The binding site on this HEAT repeat domain-containing protein from Rhodothermales posed a problem of charge and fit. Arginines were scattered among small nonpolar patches, so a binder had to accommodate both on one surface. All structures and binding effects were computed, and none has been tested experimentally.

Target sequence: MHPLHLRLADSTRGPIGAARDVAAEIAHDSDAFAVVVDGLAHPDEGGRNRSAWALDVATRSYPRRLAPHADALLAVAEADRNGGMLRRLLPSLLSRVPLTPTQARHVTDWALGILDRSRMADQANLLSALAAVALAHPDLAPGIVPRIHVALDHPAPSVRARARRLCARLDRRGLLPDS

Starting minibinder, 64 residues in four helices: SERRFEEDLAEFLREFLEDFRDFASQSPEAAREFASELEREFREYFRKEVSPDQVIRELRRILR

Here is the predicted structure of the unmutated complex.
Amino acid sequence: MHPLHLRLADSTRGPIGAARDVAAEIAHDSDAFAVVVDGLAHPDEGGRNRSAWALDVATRSYPRRLAPHADALLAVAEADRNGGMLRRLLPSLLSRVPLTPTQARHVTDWALGILDRSRMADQANLLSALAAVALAHPDLAPGIVPRIHVALDHPAPSVRARARRLCARLDRRGLLPDS
Amino acid sequence: SERRFEEDLAEFLREFLEDFRDFASQSPEAAREFASELEREFREYFRKEVSPDQVIRELRRILR
């Protein structure tokens, strides 16, 4: 097993563990970055979560690093049955990567398919991923925007607040219907 | 450690900062409702206890 995967599987440093240290190491190393992307399929749940967390930290300032890995991120997202931290972090990562039209459709189908059965914090991030798709691929917006609009009335405060901000962004781009 | 706890909490809260600013401007009650939601989510993901007051303090600290 790769040394980075062993470090990310180590739970003795808490839920985030070595993820920040690993993020710093991979930020300018494409080979190491790809190894951490492979860690999203780690057999240990903690290893998967900390791999996603490392990618999240590493790509805040330089999201283009994710572009070669869009298919891998989506495959992990579509295969995930358990949820947890990974389901919260994958929408955030996918919202940062430039997607081809085919990839955008797959992200849309995936996010819409799990939206209602996800935890509220996950729903907020899924809406952000959907909005990012609508902004970059306006032909997909008609299938996305109604679901963001409905979330303005969601019982969870975080989902309502996110929906409000996302609707404002979509409106500035002329993607909300009507008025 | 306490420093690591604070770092983990700040990291978790980072993506909710704009949501909090927008929601909390409505009332102190809205701010507390938001913080209670995040307290439950933090406990679920991190298996650590945090009070809504700690959540609010940390969100406000980060927003400065």
């Amino acid at each position: 097993m790769h040394p980075l995967h062993l470090r990310l599987a180590d739970s003795t440093r808490g839920p985030i563990g070595a993820a920040r240290d690993v993020a710093a190491e991979i930020a300018h190393d494409s080979d190491a970055f790809a190894v951490v992307v492979d860690g999203l399929a780690h057999p240990d749940e903690g290893g998967r979560n900390r791999s996603a967390w490392a990618l999240d930290v590493a790509t805040r300032s330089y999201p283009r690093r994710l572009a070669p890995h869009a298919d891998a991120l989506l495959a992990v997202a579509e295969a995930d049955r358990n949820g947890g931290m990974l389901r919260r972090l994958l929408p955030s990562l996918l919202s940062r990567v430039p997607l081809t039209p085919t990839q955008a459709r797959h992200v849309t189908d995936w996010a819409l398919g799990i939206l209602d059965r996800s935890r509220m914090a996950d729903q907020a991030n899924l809406l952000s991923a959907l909005a990012a798709v609508a902004l970059a691929h306006p032909d997909l917006a008609p299938g996305i925007v109604p679901r963001i609009h409905v979330a303005l009335d969601h019982p969870a405060p975080s989902v309502r607040a996110r929906a409000r901000r996302l609707c404002a962004r979509l409106d500035r781009r002329g993607l909300l219907p009507d008025s | 450690s306490e420093r690591r706890f604070e770092e983990d909490l700040a990291e978790f809260l980072r993506e909710f900062l704009e949501d909090f600013r927008d929601f909390a401007s409505q009332s102190p009650e809205a701010a507390r409702e938001f913080a209670s939601e995040l307290e439950r989510e933090f406990r679920e993901y991190f298996r650590k206890e945090v009070s809504p007051d700690q959540v609010i303090r940390e969100l406000r600290r980060i927003l400065r």

All mutations were in the binder. Each mutant was compared with the parent, the best design up to that point.

## Mutant 1: E41R

E41R gave a far worse predicted binder and was discarded. In helix 3, E41 had formed a salt bridge with target R119 and packed against M120 and A121. The mutant could not be placed reliably, plausibly because charge reversal turned attraction into repulsion.

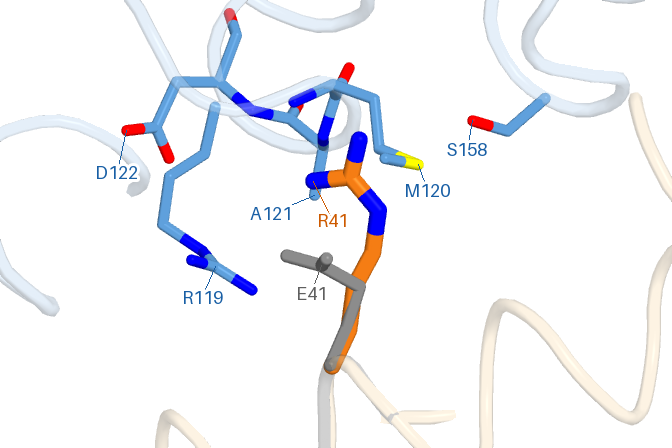
E41R overlaid on the parent's pose near target R119, M120 and A121, with the old side chain gray, the new one orange and target residues blue. Dashes in these pictures mark polar contacts in a single prediction; the text goes by what most predictions agree on, which may be fewer bonds.

## Mutant 2: D19E

The D19E variant was predicted to bind far worse and was dropped. In helix 2, D19 had touched target A161 and formed salt bridges with R162 and R165. Glutamate kept the charge but yielded no dependable binding geometry, suggesting little room for an extra methylene.

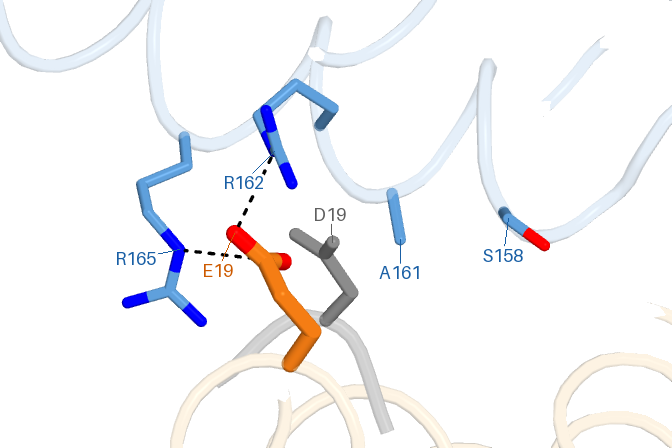
D19E beside target A161, R162 and R165.

## Mutant 3: E15D

Here E15D raised predicted binding and was carried forward. Both acids at this loop position made a salt bridge with target R88, a hydrogen bond to N125 and a backbone hydrogen bond to R162. Binder F12 gained a backbone hydrogen bond to R88, while binder Y45 lost its packing there. The shorter side chain may have helped neighboring residues settle.

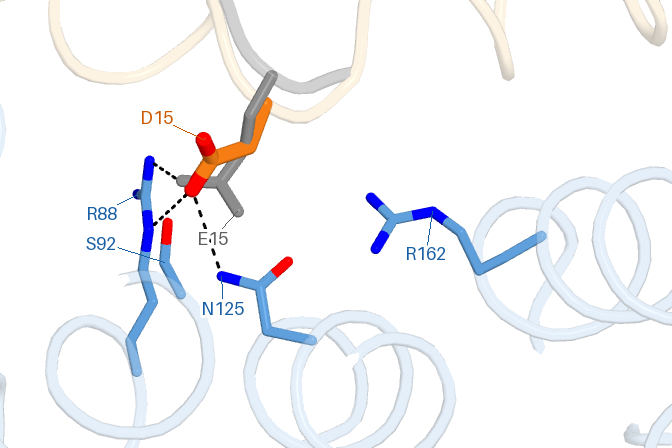
E15D among target R88, N125 and R162.

## Mutant 4: L38F

L38F was probably neutral by prediction and was not kept. The helix 3 leucine had no persistent target contact, whereas phenylalanine reached target S158. The salt bridge to target R119 also passed from binder E41 to E44, with no apparent net benefit.

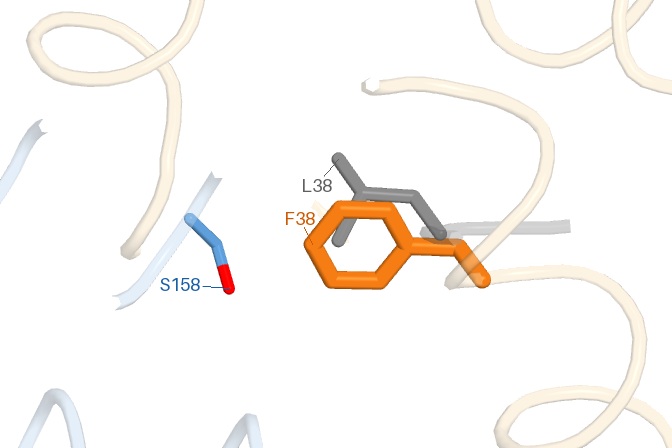
L38F near target S158.

## Mutant 5: R14T

The R14T variant bound worse in the model and was rejected. In helix 1, R14 had sat near the like charge of target R60, and threonine packed against that residue instead. These contacts did not explain the loss, although threonine's low helix propensity may have contributed.

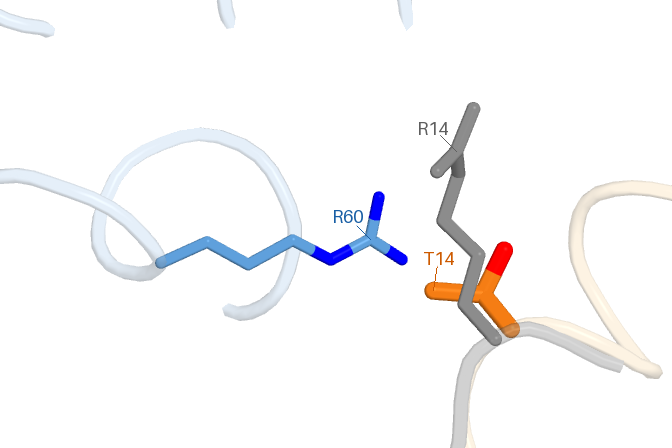
R14T beside target R60.

## Mutant 6: F23E

F23E increased computed binding and entered the parent. Glutamate preserved the packing of this helix 2 position against target P157 and A161 and added a salt bridge with R164. Its methylenes apparently covered the small nonpolar patch adequately while the carboxylate reached the adjacent charge.

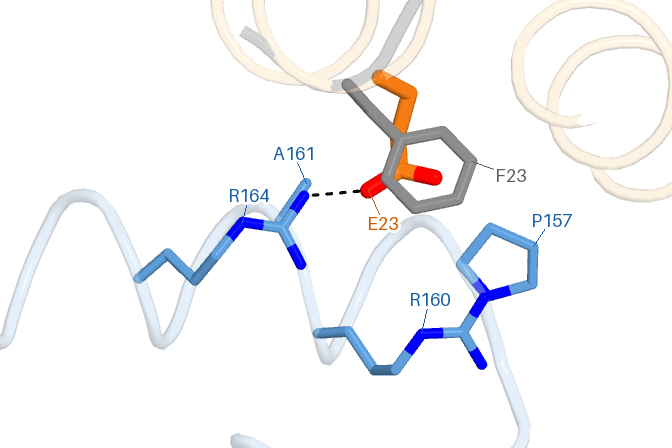
F23E near target P157, A161 and R164.

## Mutant 7: R4Q, E23M, E33R

R4Q, E23M and E33R together made a worse predicted binder and were discarded. Q4 in helix 1 only grazed target R13, where R4 had packed despite the like charge. M23 kept the nonpolar contacts but lost the salt bridge to target R164. In helix 3, R33 replaced a salt bridge to target R160 with likely repulsion. Weaker charge pairing was a plausible cause, but no mutation was isolated.

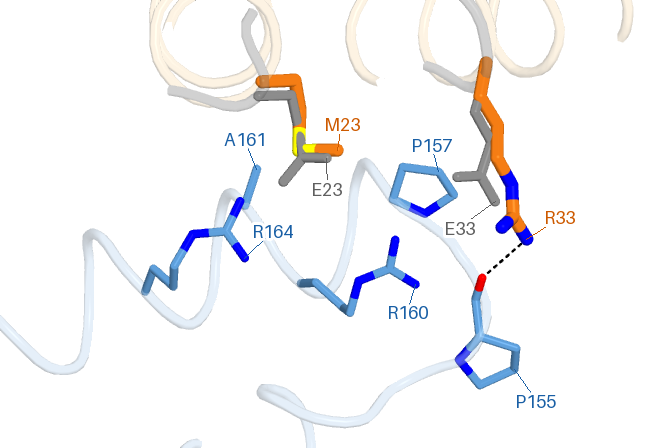
E23M and E33R near target P157, R160 and R164.

## Mutant 8: D8L, F16Y, Y45E

The variant combining D8L, F16Y and Y45E was expected to bind better and became the parent. In helix 1, L8 gave up a salt bridge with target R20 and extended its packing from I16 to P15 and W53. In the loop, Y16 added a hydrogen bond to the backbone of target A121. In helix 3, E45 exchanged a hydrogen bond to target D122 for salt bridges with R88 and R119. Each suited its surroundings, but their contributions could not be separated.

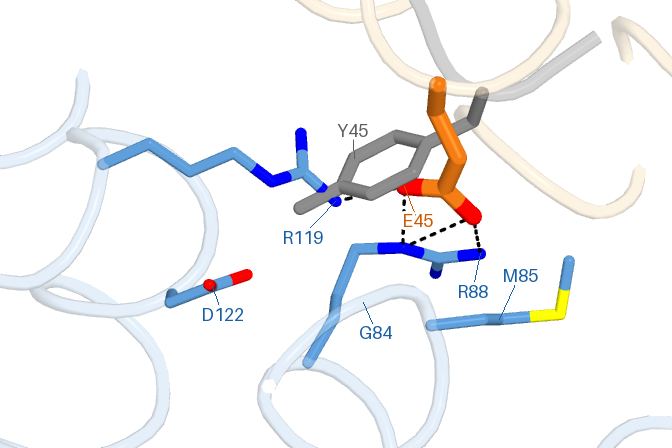
Y45E among target M85, R88, R119 and D122.

## Mutant 9: E33R

Alone, E33R held predicted binding steady and was not retained. In this parent, E33 packed against target P157 but no longer paired with R160, and arginine merely brushed P157. With no salt bridge to lose, charge reversal apparently cost little.

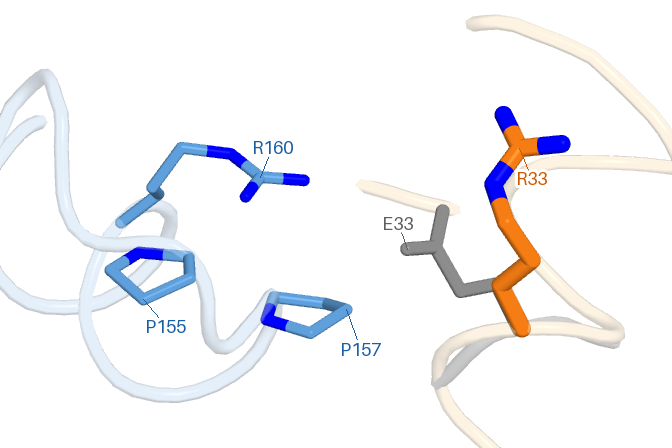
E33R near target P157 and R160.

## Mutant 10: R4Q, Q26F, I62L

R4Q, Q26F and I62L were jointly neutral in the prediction and were set aside. Position 4 remained marginal to target R13, and position 62 in helix 4 made no lasting contact. F26 in helix 2 packed against target R164, which glutamine had only skimmed, but binder L8, E41 and E45 lost some packing.

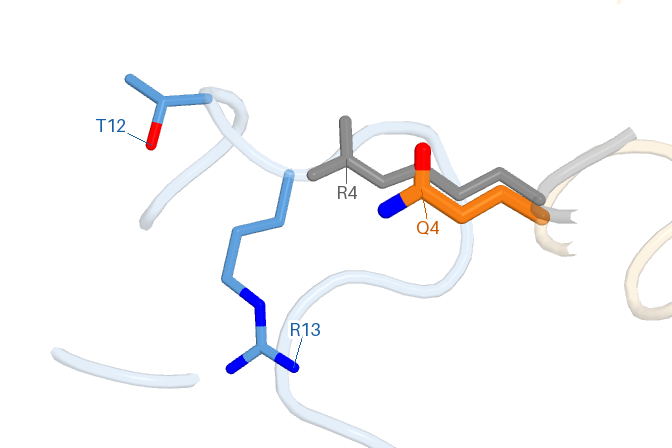
R4Q near target T12 and R13.

## Mutant 11: E11K, E41F, F46L

The variant with E11K, E41F and F46L was predicted to bind far worse and was rejected. In helix 1, K11 traded salt bridges with target R20 and R60 for pairing with D56, and placed a like charge near R60. F41 still packed but lost the salt bridge to target R119 and the hydrogen bond to the A121 backbone. In helix 3, L46 touched target I16 instead of P15, W53 and M85. Any of these changes could have contributed.

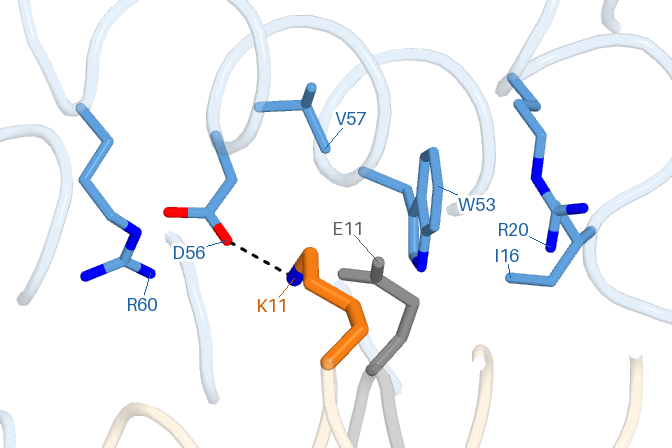
E11K among target R20, W53, D56 and R60.

## Mutant 12: E41L

Here E41L lowered modeled binding and was dropped. Leucine retained packing against target A121 but lost the R119 salt bridge and the hydrogen bond. Binder Y16 also lost contact with A121. Together with the arginine and phenylalanine variants, this suggested that position 41 needed its carboxylate.

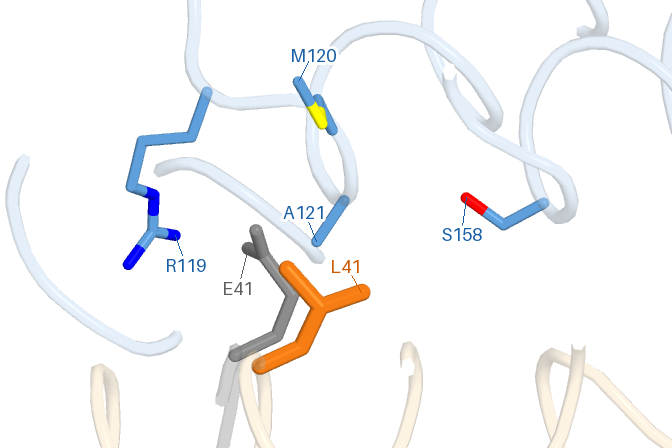
E41L near target R119, M120 and A121.

## Mutant 13: E58M

E58M was a neutral change by prediction and was not adopted. Neither side chain at this helix 4 position made sustained contact with the target, consistent with the lack of effect.

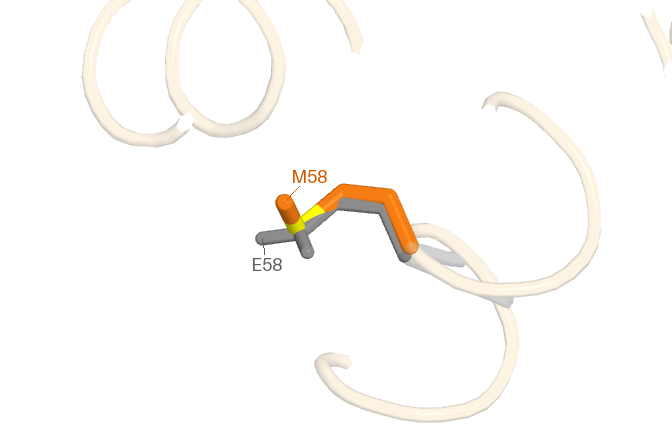
E58M, with no target residue close enough to be shown.

## Mutant 14: R14Y

The R14Y variant was expected to bind about as well as the parent, which was retained. Tyrosine packed against target R60, as arginine did in this parent, without the like charge. Since threonine had not helped either, that repulsion appeared to be a minor burden.

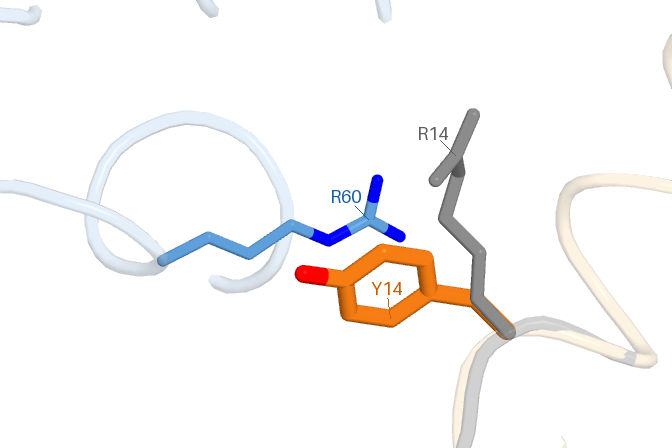
R14Y beside target R60.

## Mutant 15: D15L

D15L left computed binding about level and was not kept. By this stage D15 had no salt bridge with target R88 and lay near the like charge of D56. Leucine lost the hydrogen bonds to target N125 and R162 but packed against L89, while binder Y16 and E41 gained polar contacts with R88. These changes may have offset one another.

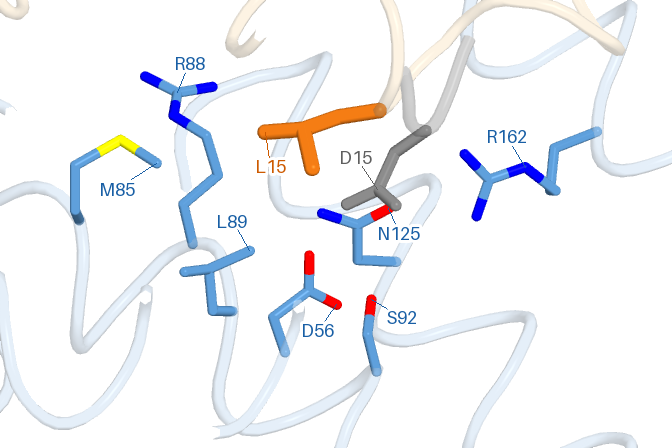
D15L among target D56, L89, N125 and R162.

## Mutant 16: E44P

E44P produced a far worse predicted binder and was discarded. E44 had made only glancing contact with target R119, and proline made no stable contact. However, binder E41 lost its R119 salt bridge and binder E45 its packing against M85. Proline, which lacks a backbone NH, probably distorted helix 3.

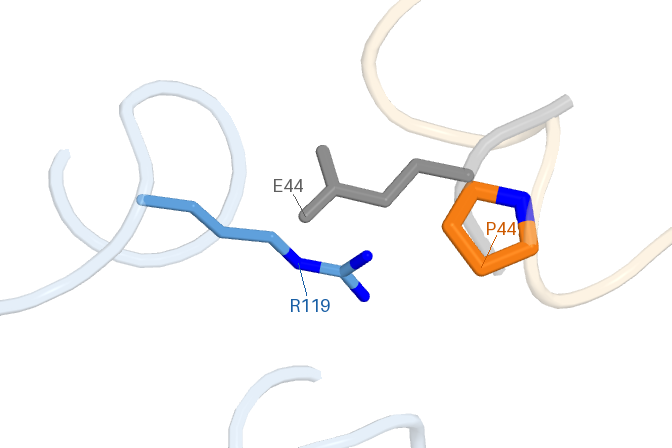
E44P near target R119.

## Mutant 17: D19W

The D19W variant bound far worse in the model and was rejected. Tryptophan touched target A161 but lost the salt bridges with R162 and R165, and the binder shifted on the target. With D19E, this implied that the position required both negative charge and small size.

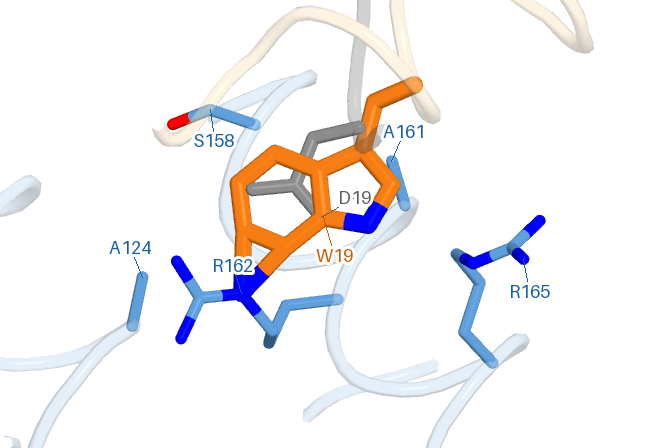
D19W beside target A161, R162 and R165.

## Final design and site preferences

The best design was mutant 8, carrying D8L, E15D, F16Y, F23E and Y45E. It was predicted to bind far better than the starting design, with a confidently modeled interface.

Final sequence: SERRFEELLAEFLRDYLEDFRDEASQSPEAAREFASELEREFREEFRKEVSPDQVIRELRRILR

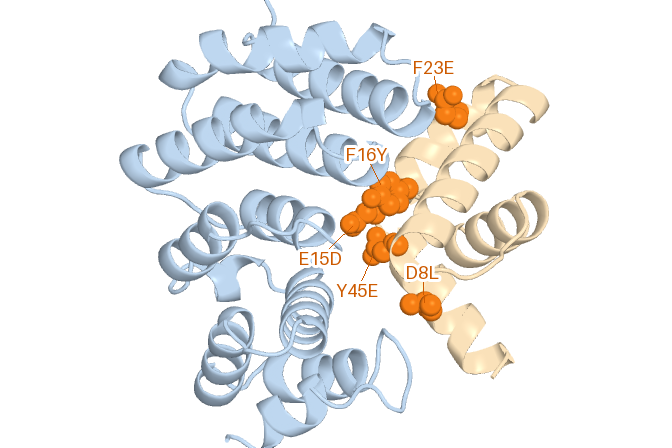
The final complex, with the target pale blue, the binder pale orange and side chains that differ from the start as orange spheres.

The predictions favored acids matched in reach to the target's arginines. The clearest cases were aspartate at binder position 19, facing R162 and R165, and glutamates at 41 and 23, facing R119 and R164. Binder E11, paired with target R20 and R60, and binder E45, paired with R88 and R119, fitted this pattern but were changed only in combination.

Support was similarly indirect for nonpolar L8 and F46 on the target patch around P15 and W53, and for Y16 at the target's A121 backbone. Binder position 15 favored aspartate over glutamate and later tolerated leucine, while positions 33, 38 and 58 accepted the substitutions tried. The predictions argued against enlarging D19, removing or reversing the charge of E41, introducing threonine at 14, or interrupting helix 3 with proline.